The target is a DUF4430 domain-containing protein from the gobies (Gobiidae), and the sequence used here may be a single domain of it.

Target sequence: MTPTIVFLLLPLLLLPEVRTKEYEFVPIEIKVVNSVKDTPAETFGASVVKGGILLGAMRRLMSSNIGFKFSIQEDEHFGPFLESVNGLSGSDRDHTYWELLVKTPTGETIRLDAGIGCYVPKAHEQIILNFNKW

The starting design is a helical minibinder of 93 residues: MSEEEEELLDELEKALRFGRPKEASKVAEELEELIKDNPELLRNFKKVIRVYRGAQGNFGAKKLMELLRALFENADNLSEEKVEEIFEEVESQ

Here is the predicted structure of the unmutated complex.
């Protein structure tokens, strides 16, 4: 094989790279709490793409098969609602729902003002999925 | 804003807060029917809901409800300039 043939193949390899974009990930925790039955809480390490939404982090965590599963109910007007976590579903009859909270890195716990389809977590936040009554 | 409109907006906020999507959509449809004869209000009502649904980032239910209430409070004066003013005011918070 002559050096000329190898040299002609190199320009094809030097075409503008189509690289898989490396996403910047933000570390978070997801904590599952049952305030109705006082079962032990479960805490999961998770990540979200920087600027990404909570739903994406939850889907990535579920895909990791470490014991976190959830379901959503899509609404035509308002998008995805958290329906169940690990087989436990909210119920209009029982007045139960999955409440969304965040514990900030400084320790303050506040209610989210957005659903899982809109909230953008900050680094080192603990997202709390709390099964609660209303 | 009418008493009926205010009650339905409160019901919408509760339904969103407690994760009740069927109730939220039902109330939204009742609001649409109630305001059907005000085309500027109806169009902006639907626009705000669509923006919230498709928004990436920090556009949460609190801001959704603030925008909706501001639209209803200004229902008789919804020029393009007024709507822009409403969005800017809520976004600045």
């Amino acid at each position: 094989m002559t050096p000329t043939i190898v040299f002609l193949l190199l320009p094809l390899l030097l075409l503008p790279e189509v690289r898989t974009k490396e996403y910047e990930f933000v570390p978070i925790e997801i904590k599952v709490v049952n305030s109705v039955k006082d079962t032990p809480a479960e805490t999961f390490g998770a990540s979200v793409v920087k600027g990404g939404i909570l739903l994406g982090a939850m889907r990535r965590l579920m895909s990791s098969n470490i014991g976190f599963k959830f379901s959503i109910q899509e609404d035509e007007h308002f998008g995805p609602f958290l329906e169940s976590v690990n087989g436990l579903s909210g119920s209009d009859r029982d007045h139960t729902y999955w409440e969304l909270l965040v514990k900030t890195p400084t320790g303050e716990t506040i209610r989210l003002d957005a659903g899982i389809g809109c909230y953008v977590p900050k680094a080192h936040e603990q997202i709390i999925l709390n099964f609660n009554k209303w | 804003m009418s008493e009926e409109e205010e009650e339905l907006l409160d019901e919408l906020e509760k339904a969103l807060r407690f994760g009740r999507p069927k109730e939220a959509s039902k109330v939204a449809e009742e609001l649409e029917e109630l305001i059907k004869d005000n085309p500027e209000l109806l169009r902006n009502f639907k626009k705000v809901i669509r923006v919230y649904r498709g928004a990436q980032g920090n556009f949460g239910a609190k801001k959704l409800m603030e925008l909706l209430r501001a639209l209803f409070e200004n229902a008789d004066n919804l020029s393009e300039e007024k709507v822009e003013e409403i969005f800017e005011e809520v976004e600045s918070q």

The site includes a stretch of strand and loop running from target Gln73 to Phe81, in which the acidic Glu74, Asp75 and Glu76 precede His77 and Phe78. Target Asp92, Tyr97 and Trp134 meet the end of the binder's first helix and the loop after it, while Arg111, Asp113 and Cys118 form a further part of the surface.

All structures and effects described here come from computational prediction, and none has been measured. Each design is made from, and compared with, the best one so far, called the template. Substitutions are always in the binder.

## Design 1: Phe18 to Tyr and Ala61 to Gln

Phe18, in the binder's first helix, rests against target Tyr97 and Trp134. Ala61, in the fourth helix, forms a backbone-to-backbone hydrogen bond with target Asp113. Replacing them with Tyr and Gln is predicted to be highly advantageous, and both substitutions enter the template.

Tyr18 keeps the same aromatic partners. Gln61 retains the backbone bond, adds further hydrogen bonding to Asp113 and lies against that residue. Elsewhere, binder Tyr52 reaches target Phe78 and binder Gln56 reaches target Ile53, while binder Leu16 and Lys62 lose touch with target Phe81 and Asp113, respectively. A closer fit around Asp113 is a plausible source of the gain, but this design cannot separate the two substitutions.

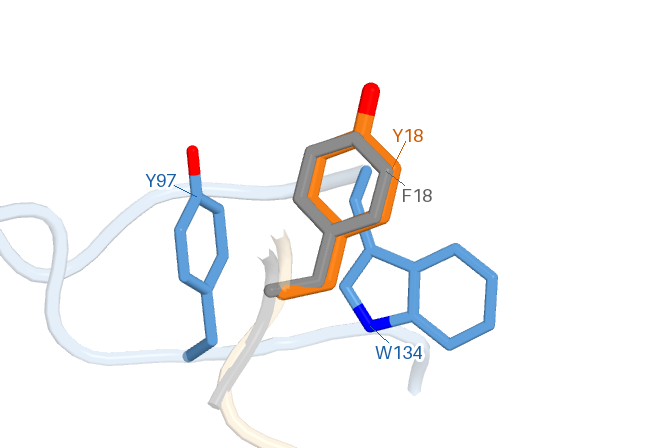
Phe18 to Tyr beside target Tyr97 and Trp134, with the old side chain in gray, the new one in orange and the target's residues in blue. In every panel, a dashed line is a polar contact in that particular model; the text goes by what most predictions agree on, which may be fewer bonds.

## Design 2: Pro21 to Arg

Pro21, at the start of the second helix, contacts target Gln73, Asp75 and Phe81. With Arg in its place, the design is expected to be a weaker binder, and the template stays as it is.

Arg21 touches the same residues but forms no salt bridge with Asp75, and binder Leu64 loses its contact with target Phe78. In this pose, the substitution may bring the cost of a flexible, charged side chain without the return of an ion pair.

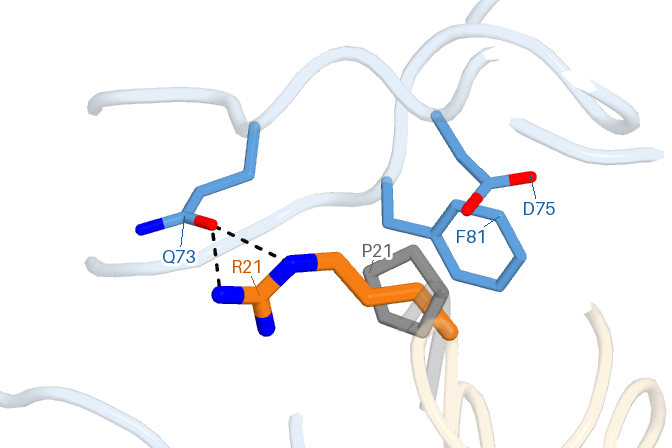
Pro21 to Arg, shown with target Gln73, Asp75 and Phe81.

## Design 3: Arg20 to Trp

Arg20 sits in the loop between the first two helices, where it forms a salt bridge with target Asp92 and leans on Trp134. Substituting Trp is predicted to be severely damaging and is not carried forward.

Trp20 still meets Trp134 but no longer engages Asp92, and binder Gln61 stops packing against target Asp113. Arginine can lie along an aromatic ring while pairing its charged tip with a carboxylate. The neutral indole can fill only the first role, which probably accounts for the loss.

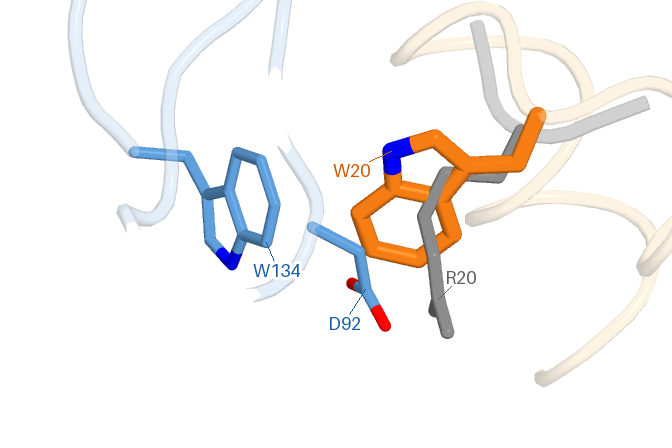
Arg20 to Trp, shown with target Asp92 and Trp134.

## Design 4: Ala28 to Tyr

Ala28, in the second helix, touches target His77 and Phe78 in the template. Its replacement by Tyr is predicted to be beneficial, and this design becomes the template.

Tyr28 has the same neighbors, and binder Leu16 regains its contact with target Phe81. The gain comes even though binder Ser25 gives up its hydrogen bonds to target Asp75 and His77, and binder Glu29 no longer touches His77. A ring presumably covers His77 and Phe78 more fully than a methyl group does, enough to outweigh those losses.

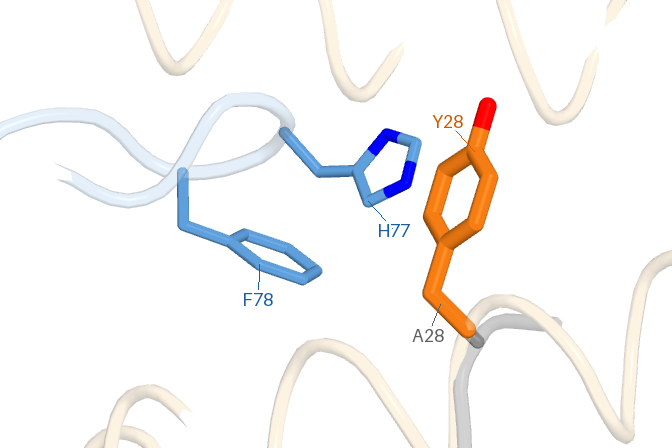
Ala28 to Tyr, shown with target His77 and Phe78.

## Design 5: Arg53 to Tyr

Binder Arg53, in the third helix, forms a salt bridge with target Glu74 and a hydrogen bond to the backbone of Glu76, and it lies along Glu76, Phe78 and Gly79. The Tyr variant is expected to be a weaker binder, so Arg53 is retained.

Tyr53 preserves only the contacts with Phe78 and Gly79. The likely explanation is that this acidic stretch suits a long, positively charged hydrogen-bond donor, whose polar interactions an aromatic ring does not replace.

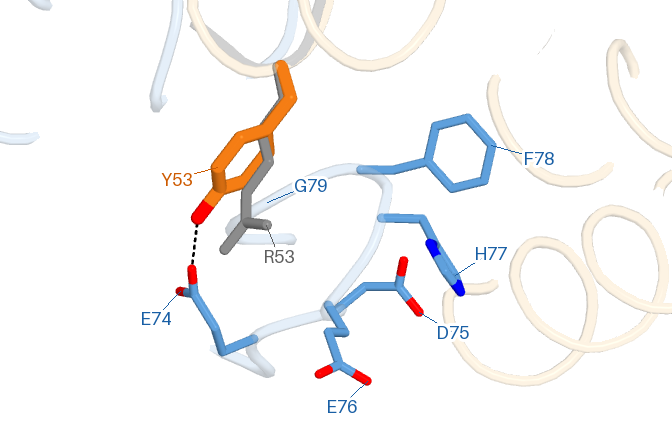
Arg53 to Tyr, shown with the target segment from Glu74 to Gly79.

## Design 6: Tyr18 to Arg and Gly57 to Met

Tyr18 lies against target Tyr97 and Trp134, and Gly57, in the loop before the fourth helix, forms a backbone-to-backbone hydrogen bond with target Cys118. Changing them to Arg and Met is predicted to be strongly deleterious, and neither substitution is kept.

The complex cannot be modelled with confidence, so no new contacts can be assigned. Arg18 removes a ring from an aromatic patch, and Met57 adds bulk where the loop may need glycine's small size or backbone freedom. Either or both could be responsible.

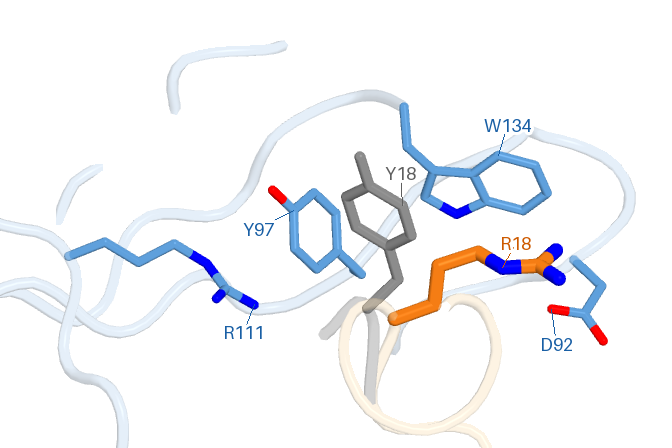
Tyr18 to Arg, shown with target Asp92, Tyr97, Arg111 and Trp134.

## Design 7: Tyr18 to Gly

Here Tyr18, the partner of target Tyr97 and Trp134, is changed alone, to Gly. The result is expected to be a much weaker binder, and the template keeps Tyr18.

Gly18 only grazes Tyr97 and has no contact with Trp134. The nearby salt bridge between binder Arg20 and target Asp92 also disappears. This suggests that the ring both supplies packing surface and helps position the adjoining loop, although glycine's poor helix propensity may contribute as well.

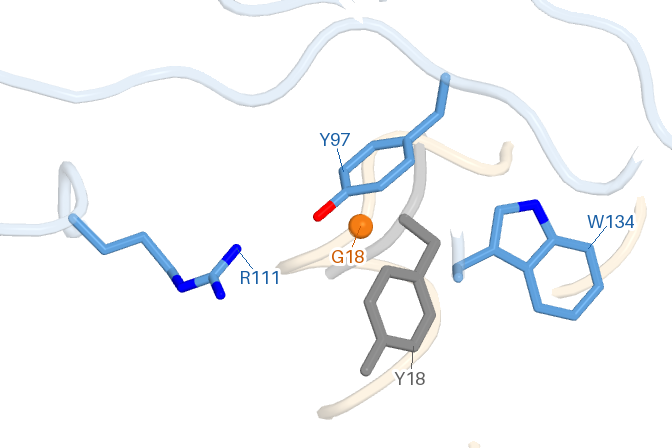
Tyr18 to Gly, shown with target Tyr97, Arg111 and Trp134.

## Design 8: Pro21 to Leu

In the current template, Pro21 touches target Gln73 and Phe81. Exchanging it for Leu is predicted to be very damaging, and the design is set aside.

Leu21 keeps those contacts and extends to Asp75, while binder Leu16 loses its contact with Phe81. Placing a hydrophobic side chain against a carboxylate may shield the charge from water without giving it a partner. The substitution also removes a proline from the start of a helix, where that residue is generally well suited.

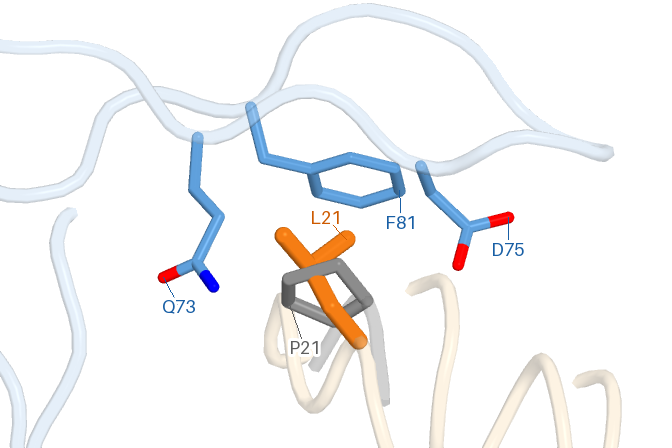
Pro21 to Leu, shown with target Gln73, Asp75 and Phe81.

## Design 9: Pro21 to Arg with Tyr28 present

Pro21, still in contact with target Gln73 and Phe81, is again changed to Arg, now in a template that carries Tyr28. In this setting the substitution is predicted to be advantageous, and it is carried forward.

Arg21 contacts Gln73, Asp75 and Phe81 and forms the salt bridge with Asp75 that is absent in design 2. The two designs differ only at position 28. The arrival of Tyr28 ends the hydrogen bond between binder Ser25 and Asp75, which may leave the carboxylate free for arginine. The predicted value of a substitution can thus depend on its neighbors.

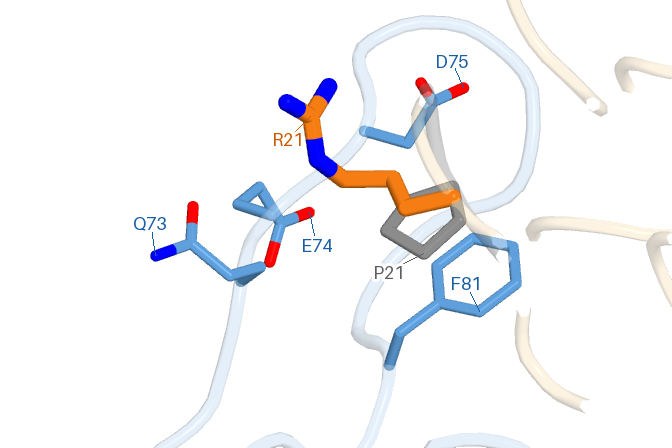
Pro21 to Arg, shown with target Gln73, Glu74, Asp75 and Phe81.

## Design 10: Gln61 to Ala

Gln61 lies against target Asp113 and is hydrogen bonded to it. Restoring the original Ala is predicted to be highly deleterious, so Gln61 stays.

Ala61 retains only the backbone-to-backbone bond, and binder Arg53 loses its contact with target Phe78. The longer polar side chain appears to seat the fourth helix against Asp113 in a way that alanine cannot. This reversion isolates Gln61 and supports a role for it in the gain of design 1, while leaving open whether Tyr improves on Phe at position 18.

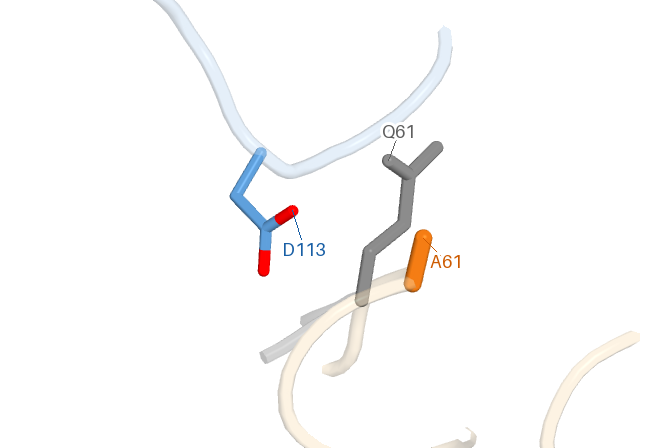
Gln61 to Ala, shown with target Asp113.

## Design 11: Arg21 to Thr

Arg21 contacts target Gln73 and Phe81 and is paired with Asp75. With Thr at this position, the design is expected to be a far weaker binder, and the template is unchanged.

Thr21 gains a hydrogen bond to Gln73 and still touches Gln73 and Phe81, but it does not reach Asp75. A neutral hydrogen bond from a short side chain seems to be a poor exchange for the salt bridge.

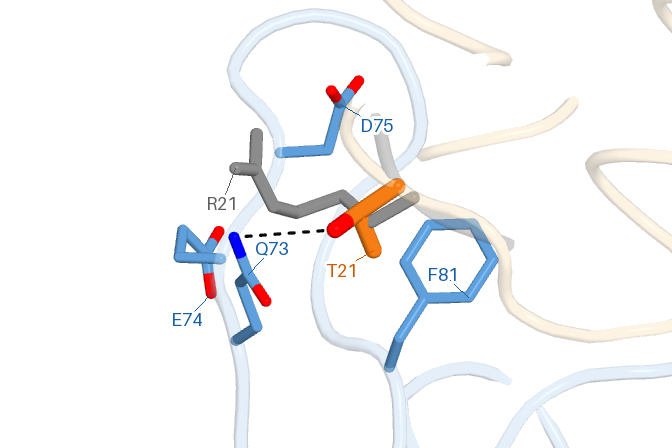
Arg21 to Thr, shown with target Gln73, Glu74, Asp75 and Phe81.

## Design 12: Arg21 to Asn and Tyr28 to His

Arg21 bridges to target Asp75 and contacts Gln73 and Phe81, while Tyr28 covers target His77 and Phe78. Together, Asn21 and His28 are predicted to be severely damaging, and both are discarded.

Like threonine, Asn21 forms a hydrogen bond to Gln73 and touches Phe81 but loses Asp75. His28 meets the same residues as Tyr28 with a smaller, more polar ring. The resemblance to design 11 makes the missing salt bridge a likely contributor, but the separate effect of His28 is unknown.

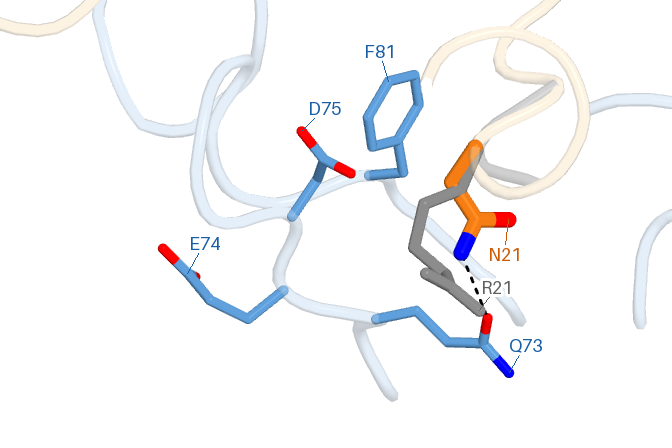
Arg21 to Asn, shown with target Gln73, Glu74, Asp75 and Phe81.

## Design 13: Ala24 to Val

Ala24, in the second helix, touches target Phe78. Val is predicted to be tolerated, with about the same outcome as the template, which therefore keeps Ala24.

Val24 contacts Phe81 as well as Phe78. There appears to be room for a slightly larger hydrophobic side chain, though any benefit from the added contact may be offset by valine's lower preference for helices.

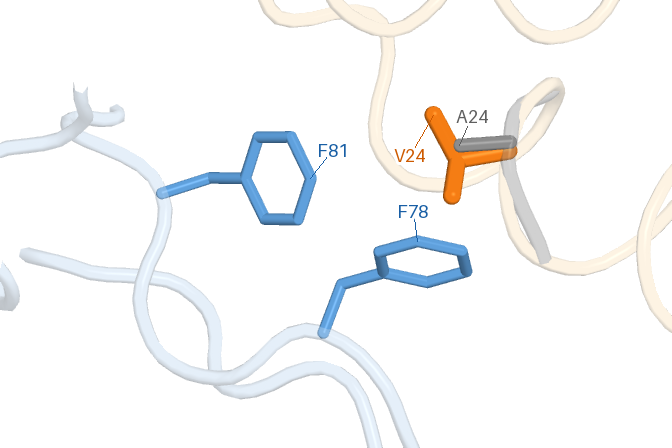
Ala24 to Val beside target Phe78 and Phe81, with the old binder laid onto the new pose.

## Design 14: Arg53 to Pro

Binder Arg53 pairs with target Glu74, bonds to the backbone of Glu76 and runs past Phe78 and Gly79. Proline here is predicted to be deleterious and is not adopted.

Pro53 touches only Phe78, and the neighboring binder Tyr52 loses its own contact with that ring. As with Tyr53, the interactions with Glu74 and Glu76 are gone, which points to their loss as a shared cause. Proline may also distort the third helix.

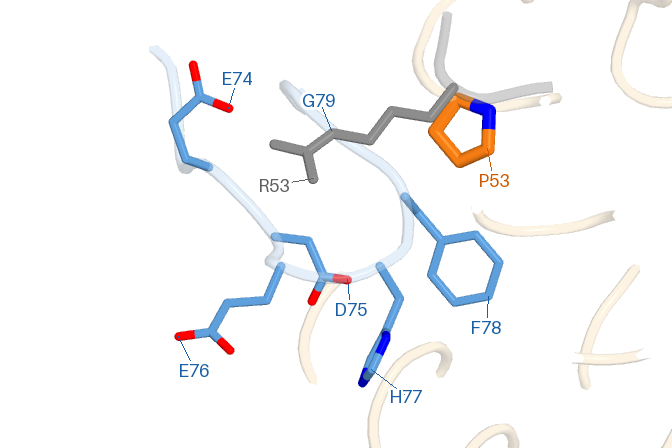
Arg53 to Pro, shown with the target segment from Glu74 to Gly79.

## Design 15: Arg17 to Asn

Arg17, in the first helix, lies close to target Arg111, placing like charges near each other. The Asn variant is expected to be a much weaker binder, and Arg17 remains.

Asn17 removes the apparent repulsion, and a hydrogen bond involving the backbone forms with Arg111. These contacts do not explain the outcome. Asparagine is a poorer helix former than arginine and might disturb the placement of Tyr18, but that is conjecture.

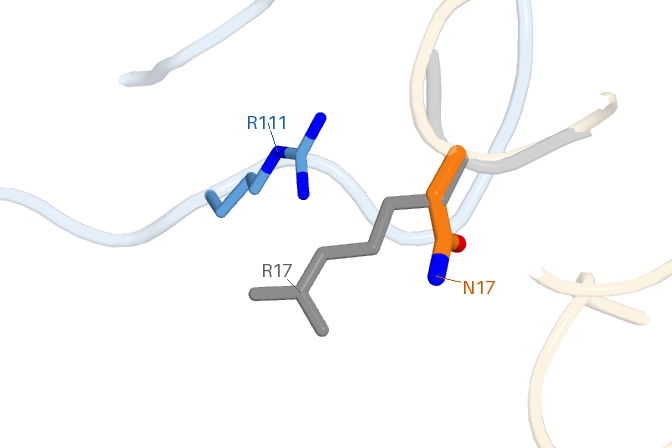
Arg17 to Asn, shown with target Arg111.

## Design 16: Tyr18 to Leu

Tyr18, nestled against target Tyr97 and Trp134, is replaced by Leu. The substitution is predicted to be strongly damaging, and the template retains Tyr18.

Leu18 touches both aromatic residues, but binder Arg20 no longer lies as closely against target Asp92. Taken with the glycine variant, this suggests that hydrophobic contact alone is insufficient. A broad, flat ring probably fits this patch better and helps keep Arg20 in place.

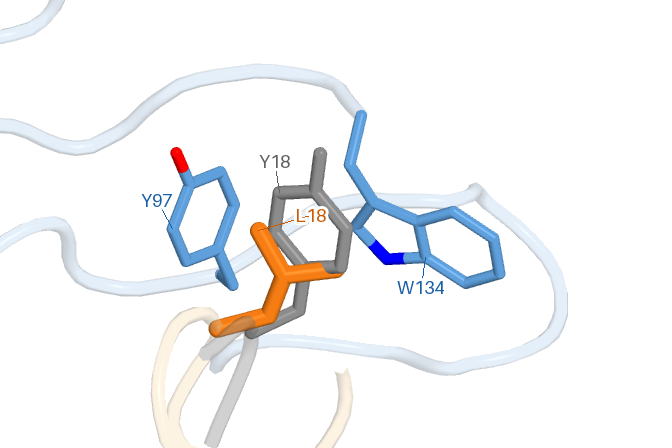
Tyr18 to Leu, shown with target Tyr97 and Trp134.

## The final design and the preferences of the site

The best design overall is design 9, which differs from the start by Phe18 to Tyr, Pro21 to Arg, Ala28 to Tyr and Ala61 to Gln. It is expected to be a much stronger binder than the starting design, and its interface is modelled with confidence.

Final sequence: MSEEEEELLDELEKALRYGRRKEASKVYEELEELIKDNPELLRNFKKVIRVYRGAQGNFGQKKLMELLRALFENADNLSEEKVEEIFEEVESQ

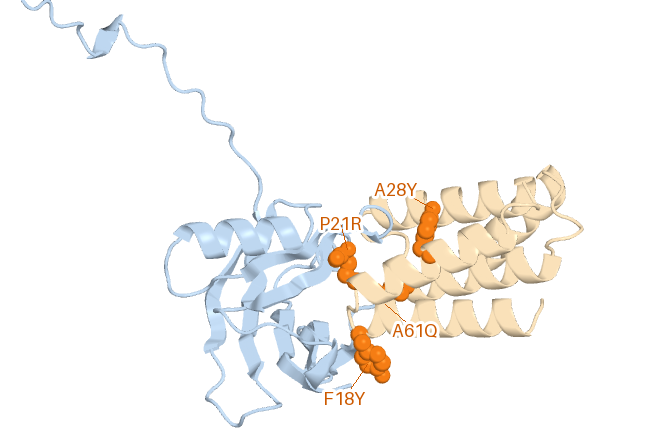
The whole final complex, with the target in pale blue, the binder in pale orange and the side chains that differ from the start as orange spheres.

The predictions favor a binder that covers the target's aromatic residues and pairs with its acidic ones. Target Phe78 is surrounded by binder Leu12, Leu16, Ala24, Tyr28, Ile49, Tyr52 and Arg53. Within this group, Tyr is preferred to Ala at position 28, and position 24 accepts Ala or Val. Position 18 calls for an aromatic ring against target Tyr97 and Trp134.

Arginine is favored at binder positions 20, 21 and 53, opposite target Asp92, Asp75 and Glu74, respectively, although Arg21 is predicted to help only in the template with Tyr28, where its salt bridge forms. Gln is favored over Ala at position 61, against target Asp113. Gly57, which bonds to the backbone of target Cys118, is prudent to keep, though it is never varied alone.

The predictions argue against Gly or Leu at position 18, against exchanging the salt-bridging arginines for neutral residues, and against Leu at position 21, next to Asp75. They also disfavor replacing Arg17 with Asn, even though that removes a positive charge from beside target Arg111.